Editing a nanobody against a bacterial sugar transferase

The nanobody covers a patch of undecaprenyl-phosphate 4-deoxy-4-formamido-L-arabinose transferase made up of a strand, the loop that follows it and neighboring helices. This surface mixes aromatic and aliphatic side chains with charged ones, including several arginines.

Target sequence: MYQGKKIIVVLPAYNAAATLEQTVADLPGVVDEIILVDDGSSDDTIKLAQRLGLFVFAHQRNRGYGANQKSCYRLALERGADIVVMVHPDYQYDPRLVSYFASFIADDYFDVMLGSRVRSRQETLRGGMPIYKYYANRFLTFVENLATGQNLSEWHTGMRAYSREVLSSLDFSKTSDDFIFDTQVLLQIVQRKWRIGEIPVPVRYFSEASSINWRRGLRYGVGTLFLAIFYFFGYRP

Starting nanobody sequence: QVQLQESGGGLVQAGGSLRLSCAASGSGGPIELAGWYRQAPGKQREFVAISLDDDTDYAGSVKGRFTISRDNAKNTVYLQMNSLEPEDTAVYYCNVFIGYKSYWGQGTQVTVSA

Predicted starting complex, target first:
Amino acid sequence: MYQGKKIIVVLPAYNAAATLEQTVADLPGVVDEIILVDDGSSDDTIKLAQRLGLFVFAHQRNRGYGANQKSCYRLALERGADIVVMVHPDYQYDPRLVSYFASFIADDYFDVMLGSRVRSRQETLRGGMPIYKYYANRFLTFVENLATGQNLSEWHTGMRAYSREVLSSLDFSKTSDDFIFDTQVLLQIVQRKWRIGEIPVPVRYFSEASSINWRRGLRYGVGTLFLAIFYFFGYRP
Amino acid sequence: QVQLQESGGGLVQAGGSLRLSCAASGSGGPIELAGWYRQAPGKQREFVAISLDDDTDYAGSVKGRFTISRDNAKNTVYLQMNSLEPEDTAVYYCNVFIGYKSYWGQGTQVTVSA
């Protein structure tokens, strides 16, 4: 609870048993509820989440990155969240920062908060980001900012917070069930003129945490470019 | 405004069955998410069952005995409760999520006698 606002953290999970406990342990005390949505894990993710006392909802099969987030947001809103903070349970982002994400929304500075991994080239690469991901991120962000009139430091961060009003305004029938979901949501937020803030976040890249091979990464990048180009020419998600 | 009408509660002997119904009326569209919660005397309200899209989930204490279902044509949510135990005695609340808003029923009493 912060300023009378109910804060729910959502953990979209797939095979997260190795990092889940540390992620939950580092969550700040202002968090009222923690929801984990399991996307068909084959490891001990569900059992561990239950032992940690989380609210656990399990998909019967893997439905994809975007579908997992859609379930997270629907469940958080149904449980009365005023502010939803999305944290991946892979421990790449510092969960203690949740309080700062939530406070900027609760204090009415912004409607949406994004974590920015890219403050400087040296700082980001020292945090372990592979060099091809860094330059891909910079290129996609440049194109997205140009197409939308925004000046965001990046569009592809995995730590985000939303007000109830923002989430209620989104049309999830128009968003992908896969990785491009995050870009599609941001395009809807920009179209609806919600206020977007950014928080610098330290980045940790583990070799085990790299989940996208180069072919899937290329599909994601191309799909993102087409969305930005279509938006520039009048497509509205 | 969406309103919920719960029914099907009552008194039953241990080992018996009940079927709760929760009908949604009013404007607002289809049920996106539905759930059942319960509150025993002197206890906090606890999760029982939830239905989201094609997926369902249950509290461990009722798994295998209770089944949540929906009839979208009637905009109604059901809870089939089998093999009832005295510890299942509580007021049962329907919860539905329609148009990104949460709605709660008034509650229906379920009493399981030993």

All structures and binding effects described here are computed predictions, and none has been measured. Residues are numbered sequentially along each chain, without an antibody numbering scheme. Each candidate is made from and compared with the working design, the best so far, which at first is the starting nanobody.

1. What happens with F97->W and Y100->S together in the binder's CDR3? F97 rests against target L77 and E78, and Y100 against target S168 and F172. Prediction: this candidate is expected to be a far weaker binder. It cannot be placed reliably on the target. Tryptophan may crowd the helix, or serine may leave a gap where the ring was, but the pair does not separate these effects.

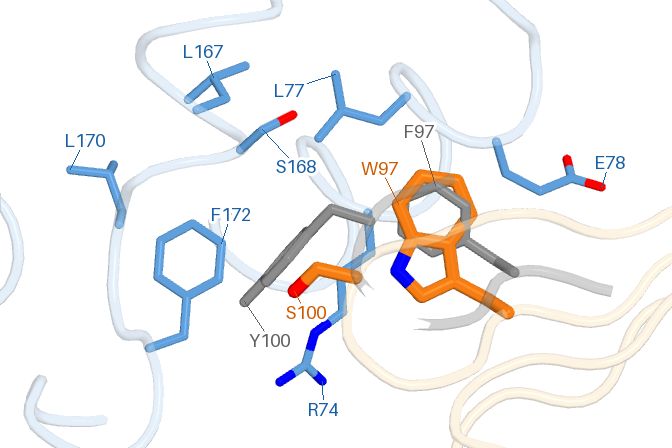
F97->W and Y100->S near target L77, E78, S168 and F172, with old side chains in gray, new ones in orange and target residues in blue. In every panel, a dashed line is a polar contact in that particular model; the text counts only contacts that most of the models share.

2. What does Y100->V do alone, replacing the binder's ring beside target S168 and F172? Prediction: the calculation strongly disfavors it. No dependable binding arrangement emerges. Valine is hydrophobic but short, which suggests that this position needs tyrosine's reach or its broad aromatic face.

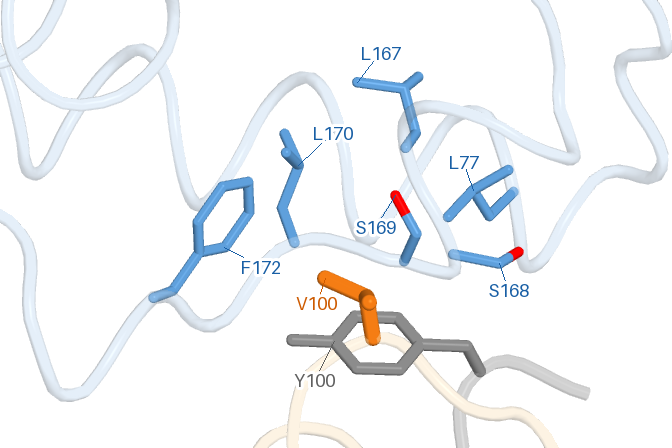
Y100->V beside target S168, L170 and F172.

3. How does D53->E fare in CDR2, where the binder's aspartate forms salt bridges with target R63 and R74? Prediction: predicted affinity decreases sharply. The nanobody's position becomes uncertain. Since the charge is unchanged, the likely cause is geometry: an extra methylene may carry the carboxylate past the spot where it meets both arginines.

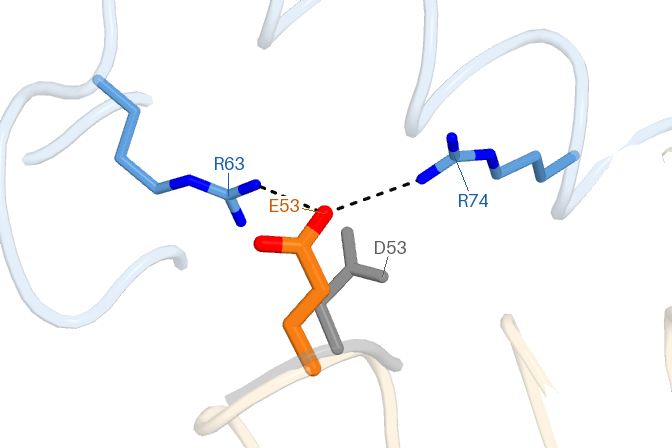
D53->E with target R63 and R74.

4. What follows from L52->V, at a CDR2 leucine nestled among target F57, S71 and L75? Prediction: the candidate is a much poorer predicted binder. The modelled complex is too uncertain to give contacts. Valine is shorter and branches closer to the backbone, so it probably cannot fill the space between the target's strand and helix.

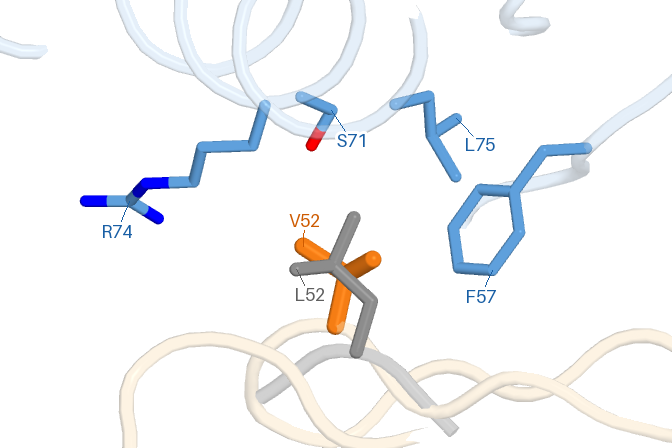
L52->V among target F57, S71, R74 and L75.

5. What is the effect of S102->A, at a CDR3 serine that only grazes target E78? Prediction: the edit is predicted to be harmless, with no clear gain, and is not kept. Alanine brushes E78 just as lightly, so the hydroxyl seems to contribute little in this design.

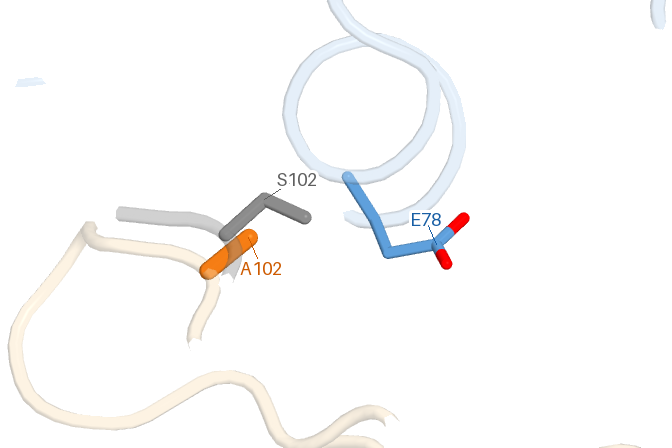
S102->A next to target E78.

6. What comes of D55->W in CDR2? The binder's aspartate lies against target F57 and H59, hydrogen bonds to the backbone of Q60 and forms a salt bridge with R63. Prediction: the edit is predicted to be very harmful. The candidate has no trustworthy placement. Tryptophan cannot reproduce the carboxylate's polar interactions, and its bulk may add to the problem.

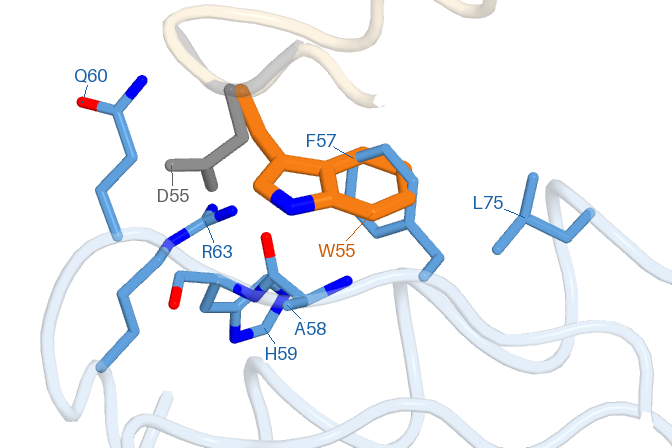
D55->W, overlaid on the working design, with target F57, H59, Q60 and R63.

7. How does D54->E fare, at a CDR2 aspartate in only marginal contact with target Q60? Prediction: predicted affinity increases, and this candidate becomes the working design. E54 forms salt bridges with target R61 and R63 and also leans against R63. The added length probably brings the charge within reach of this basic loop. The same substitution is disfavored at binder position 53, where aspartate already has partners.

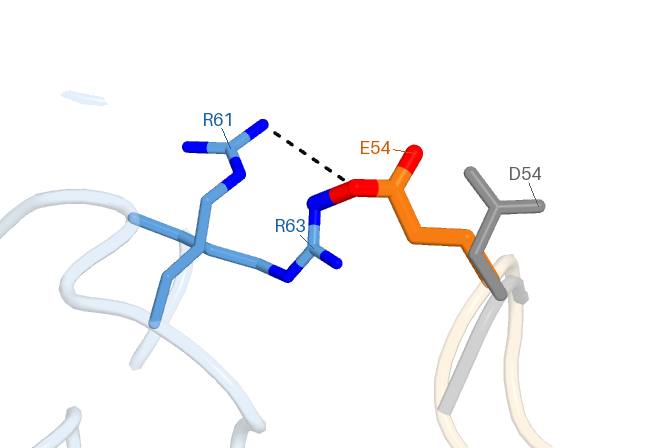
D54->E with target R61 and R63.

8. What do D55->L and D57->E do together in CDR2? The binder's D55 engages target F57, H59, Q60 and R63, while its D57 sits against target F57. Prediction: the pair is heavily disfavored by the calculation. No well-defined complex results. Leucine gives up the salt bridge and backbone hydrogen bond, and glutamate may be too long to lie beside the strand. Either edit could be responsible.

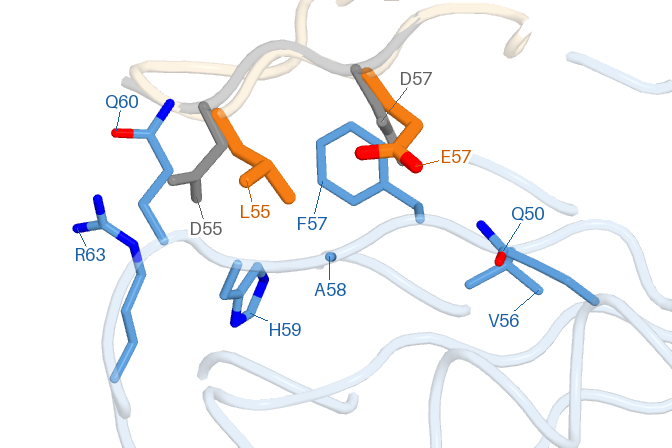
D55->L and D57->E, overlaid on the working design, near target F57, H59, Q60 and R63.

9. What about L33->F in CDR1 with N95->S in CDR3? The binder's L33 touches target R74, L75 and E78, and its N95 just reaches E78. Prediction: predicted affinity is about unchanged, and neither edit is carried forward. The nanobody is modelled in a different position, with F33 against target F179, I180 and F226, and S95 against target F226 and F230. The result therefore says little about how these side chains suit the original site.

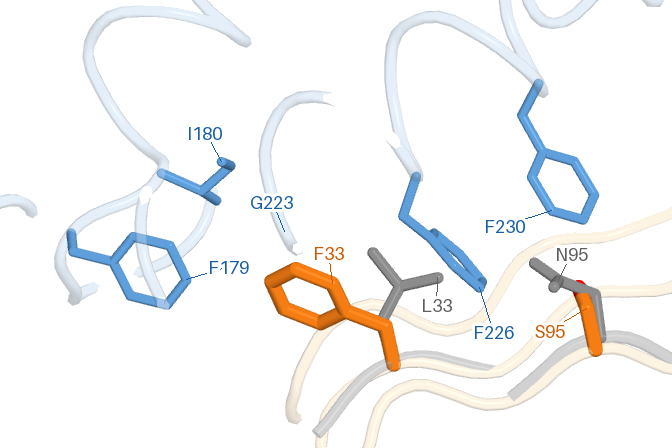
L33->F and N95->S, with the working design overlaid on the candidate, near target F179, I180, F226 and F230.

10. What happens with D57->Y, where the binder's aspartate meets the ring of target F57? Prediction: a much weaker binder is expected. The calculation does not settle on a binding position. An aromatic neighbor does not guarantee stacking, and tyrosine may simply be too large here, though the contacts do not establish a cause.

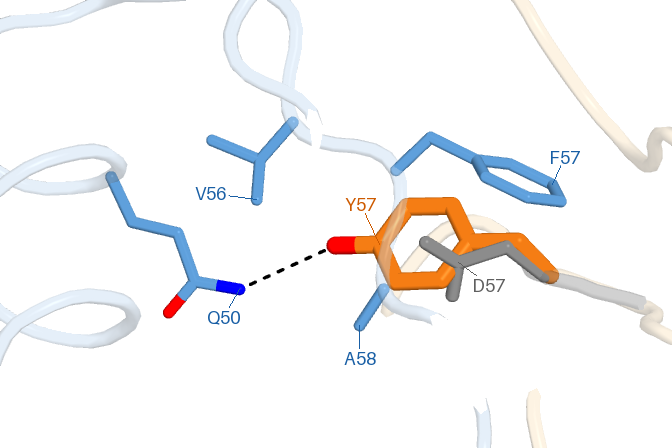
D57->Y near target Q50, V56, F57 and A58.

11. What do L33->I in CDR1 and F97->L in CDR3 do together? The binder's L33 lies against target R74, L75 and E78, and its F97 against L77 and E78. Prediction: predicted affinity increases greatly, and both edits join E54 in the working design. I33 keeps the same partners, while L97 retains L77 and E78 and adds R74. Elsewhere, binder E32 gains a salt bridge with target R74, binder Y100 also meets R74, and framework Y37 settles against target E78. Binder E54 loses its contact and salt bridge with target R63, and Y100 loses a hydrogen bond to the backbone of target L170. The reshaped aliphatic pair may let the nanobody sit more snugly on the helix, but neither edit can be credited alone.

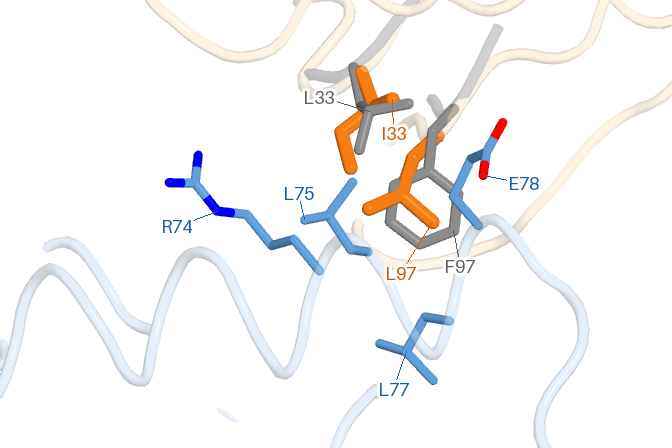
L33->I and F97->L with target R74, L75, L77 and E78.

12. What does D55->R do, reversing the binder's charge beside target F57, H59, Q60 and R63? Prediction: the candidate is a poorer predicted binder. It docks differently, with R55 forming a salt bridge to target D177 and a hydrogen bond to the backbone of T175, while lying near the like charge of K70. Repulsion from target R63 plausibly works against the original arrangement.

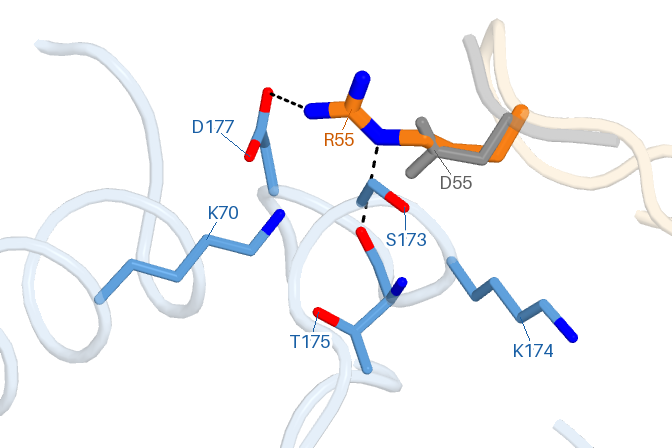
D55->R, with the working design overlaid on the candidate, near target K70, T175 and D177.

13. How do G28->S and E32->D fare in CDR1? The binder's G28 has no consistent contact with the target, and its E32 forms a salt bridge with target R74. Prediction: the calculation neither favors nor disfavors the pair, so the working design stands. S28 remains uninvolved and D32 keeps the salt bridge, although binder Y100 loses touch with R74. Position 32 appears to accept either length of acid.

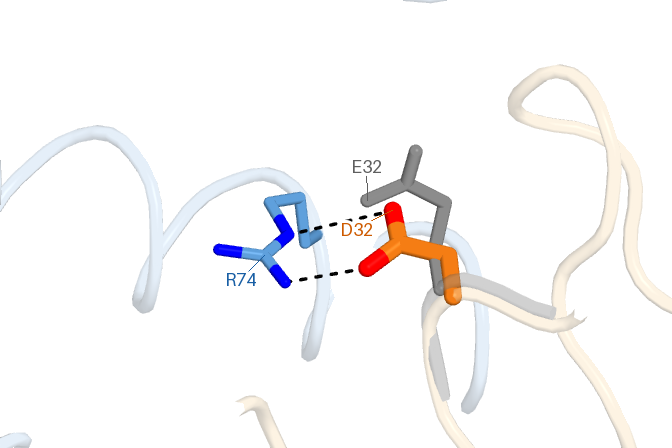
E32->D with target R74.

14. What is the effect of D55->V, at the binder aspartate that touches target F57 and H59 and bonds with Q60 and R63? Prediction: predicted affinity decreases. Valine contacts F57 and Q60 but makes neither the hydrogen bond nor the salt bridge. Binder I50 and D57 also come away from target F57, and binder E54 loses its salt bridge with target R61. This suggests that the aspartate holds much of CDR2 in place, consistent with every replacement tried here.

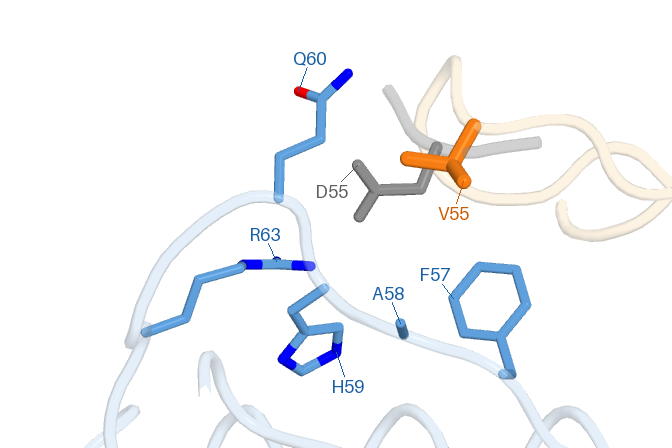
D55->V near target F57, H59, Q60 and R63.

15. What follows from E32->W with I33->H in CDR1? The binder's E32 pairs with target R74, and its I33 rests on R74, L75 and E78. Prediction: together the edits are predicted to be very harmful. No reliable complex is obtained. Losing the acid, adding bulk and putting a polar ring against L75 could each contribute.

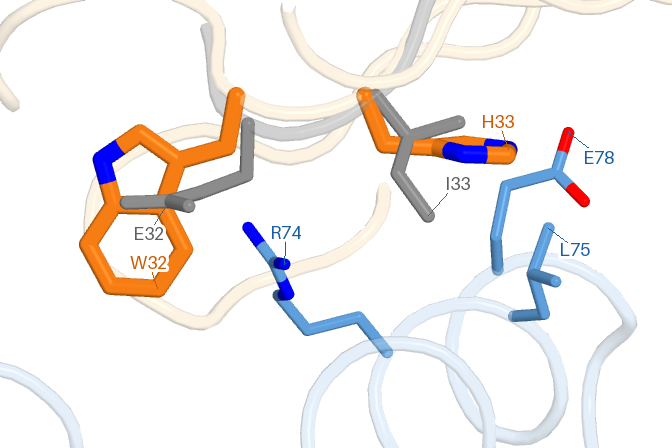
E32->W and I33->H, overlaid on the working design, with target R74, L75 and E78.

The best design overall is candidate 11, which carries L33->I, D54->E and F97->L and is expected to be a far stronger binder than the starting nanobody.

Final sequence: QVQLQESGGGLVQAGGSLRLSCAASGSGGPIEIAGWYRQAPGKQREFVAISLDEDTDYAGSVKGRFTISRDNAKNTVYLQMNSLEPEDTAVYYCNVLIGYKSYWGQGTQVTVSA

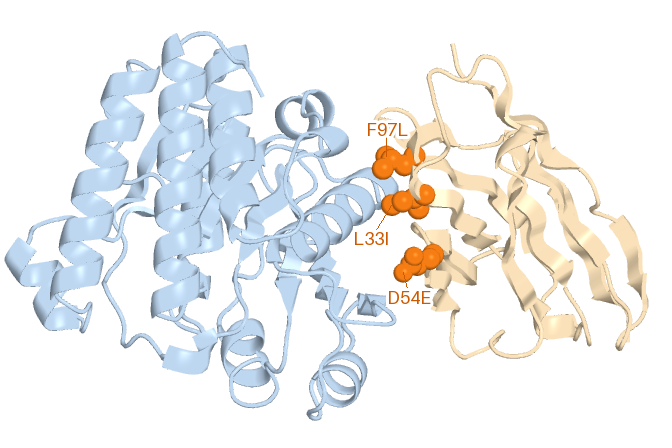
The whole final complex, with the target in pale blue, the binder in pale orange and the side chains from L33->I, D54->E and F97->L as orange spheres.

The predictions favor an acidic CDR2 facing the target's arginines, with each acid at a suitable length. Binder position 53 prefers aspartate between target R63 and R74, position 54 prefers glutamate reaching R61, and position 55 prefers aspartate linking R63 to the backbone of Q60. In CDR1, either acid at position 32 can pair with target R74.

Along the target's helix, the predictions favor medium-sized aliphatic side chains: leucine at binder position 52, spanning target F57 and L75, and the combination of I33 and L97 against the stretch from R74 to E78. Tyrosine is favored at binder position 100, where it covers target R74, S168, L170 and F172. Framework Y37, which hydrogen bonds to target E78 and R79, and framework F47, which meets target F55, also take part, though no edit tests them.

For predicted affinity, the edits to avoid are shortening binder L52 or Y100, lengthening D53, removing the carboxylate of D55, placing a large ring at position 57, and putting rings at positions 32 and 33 together.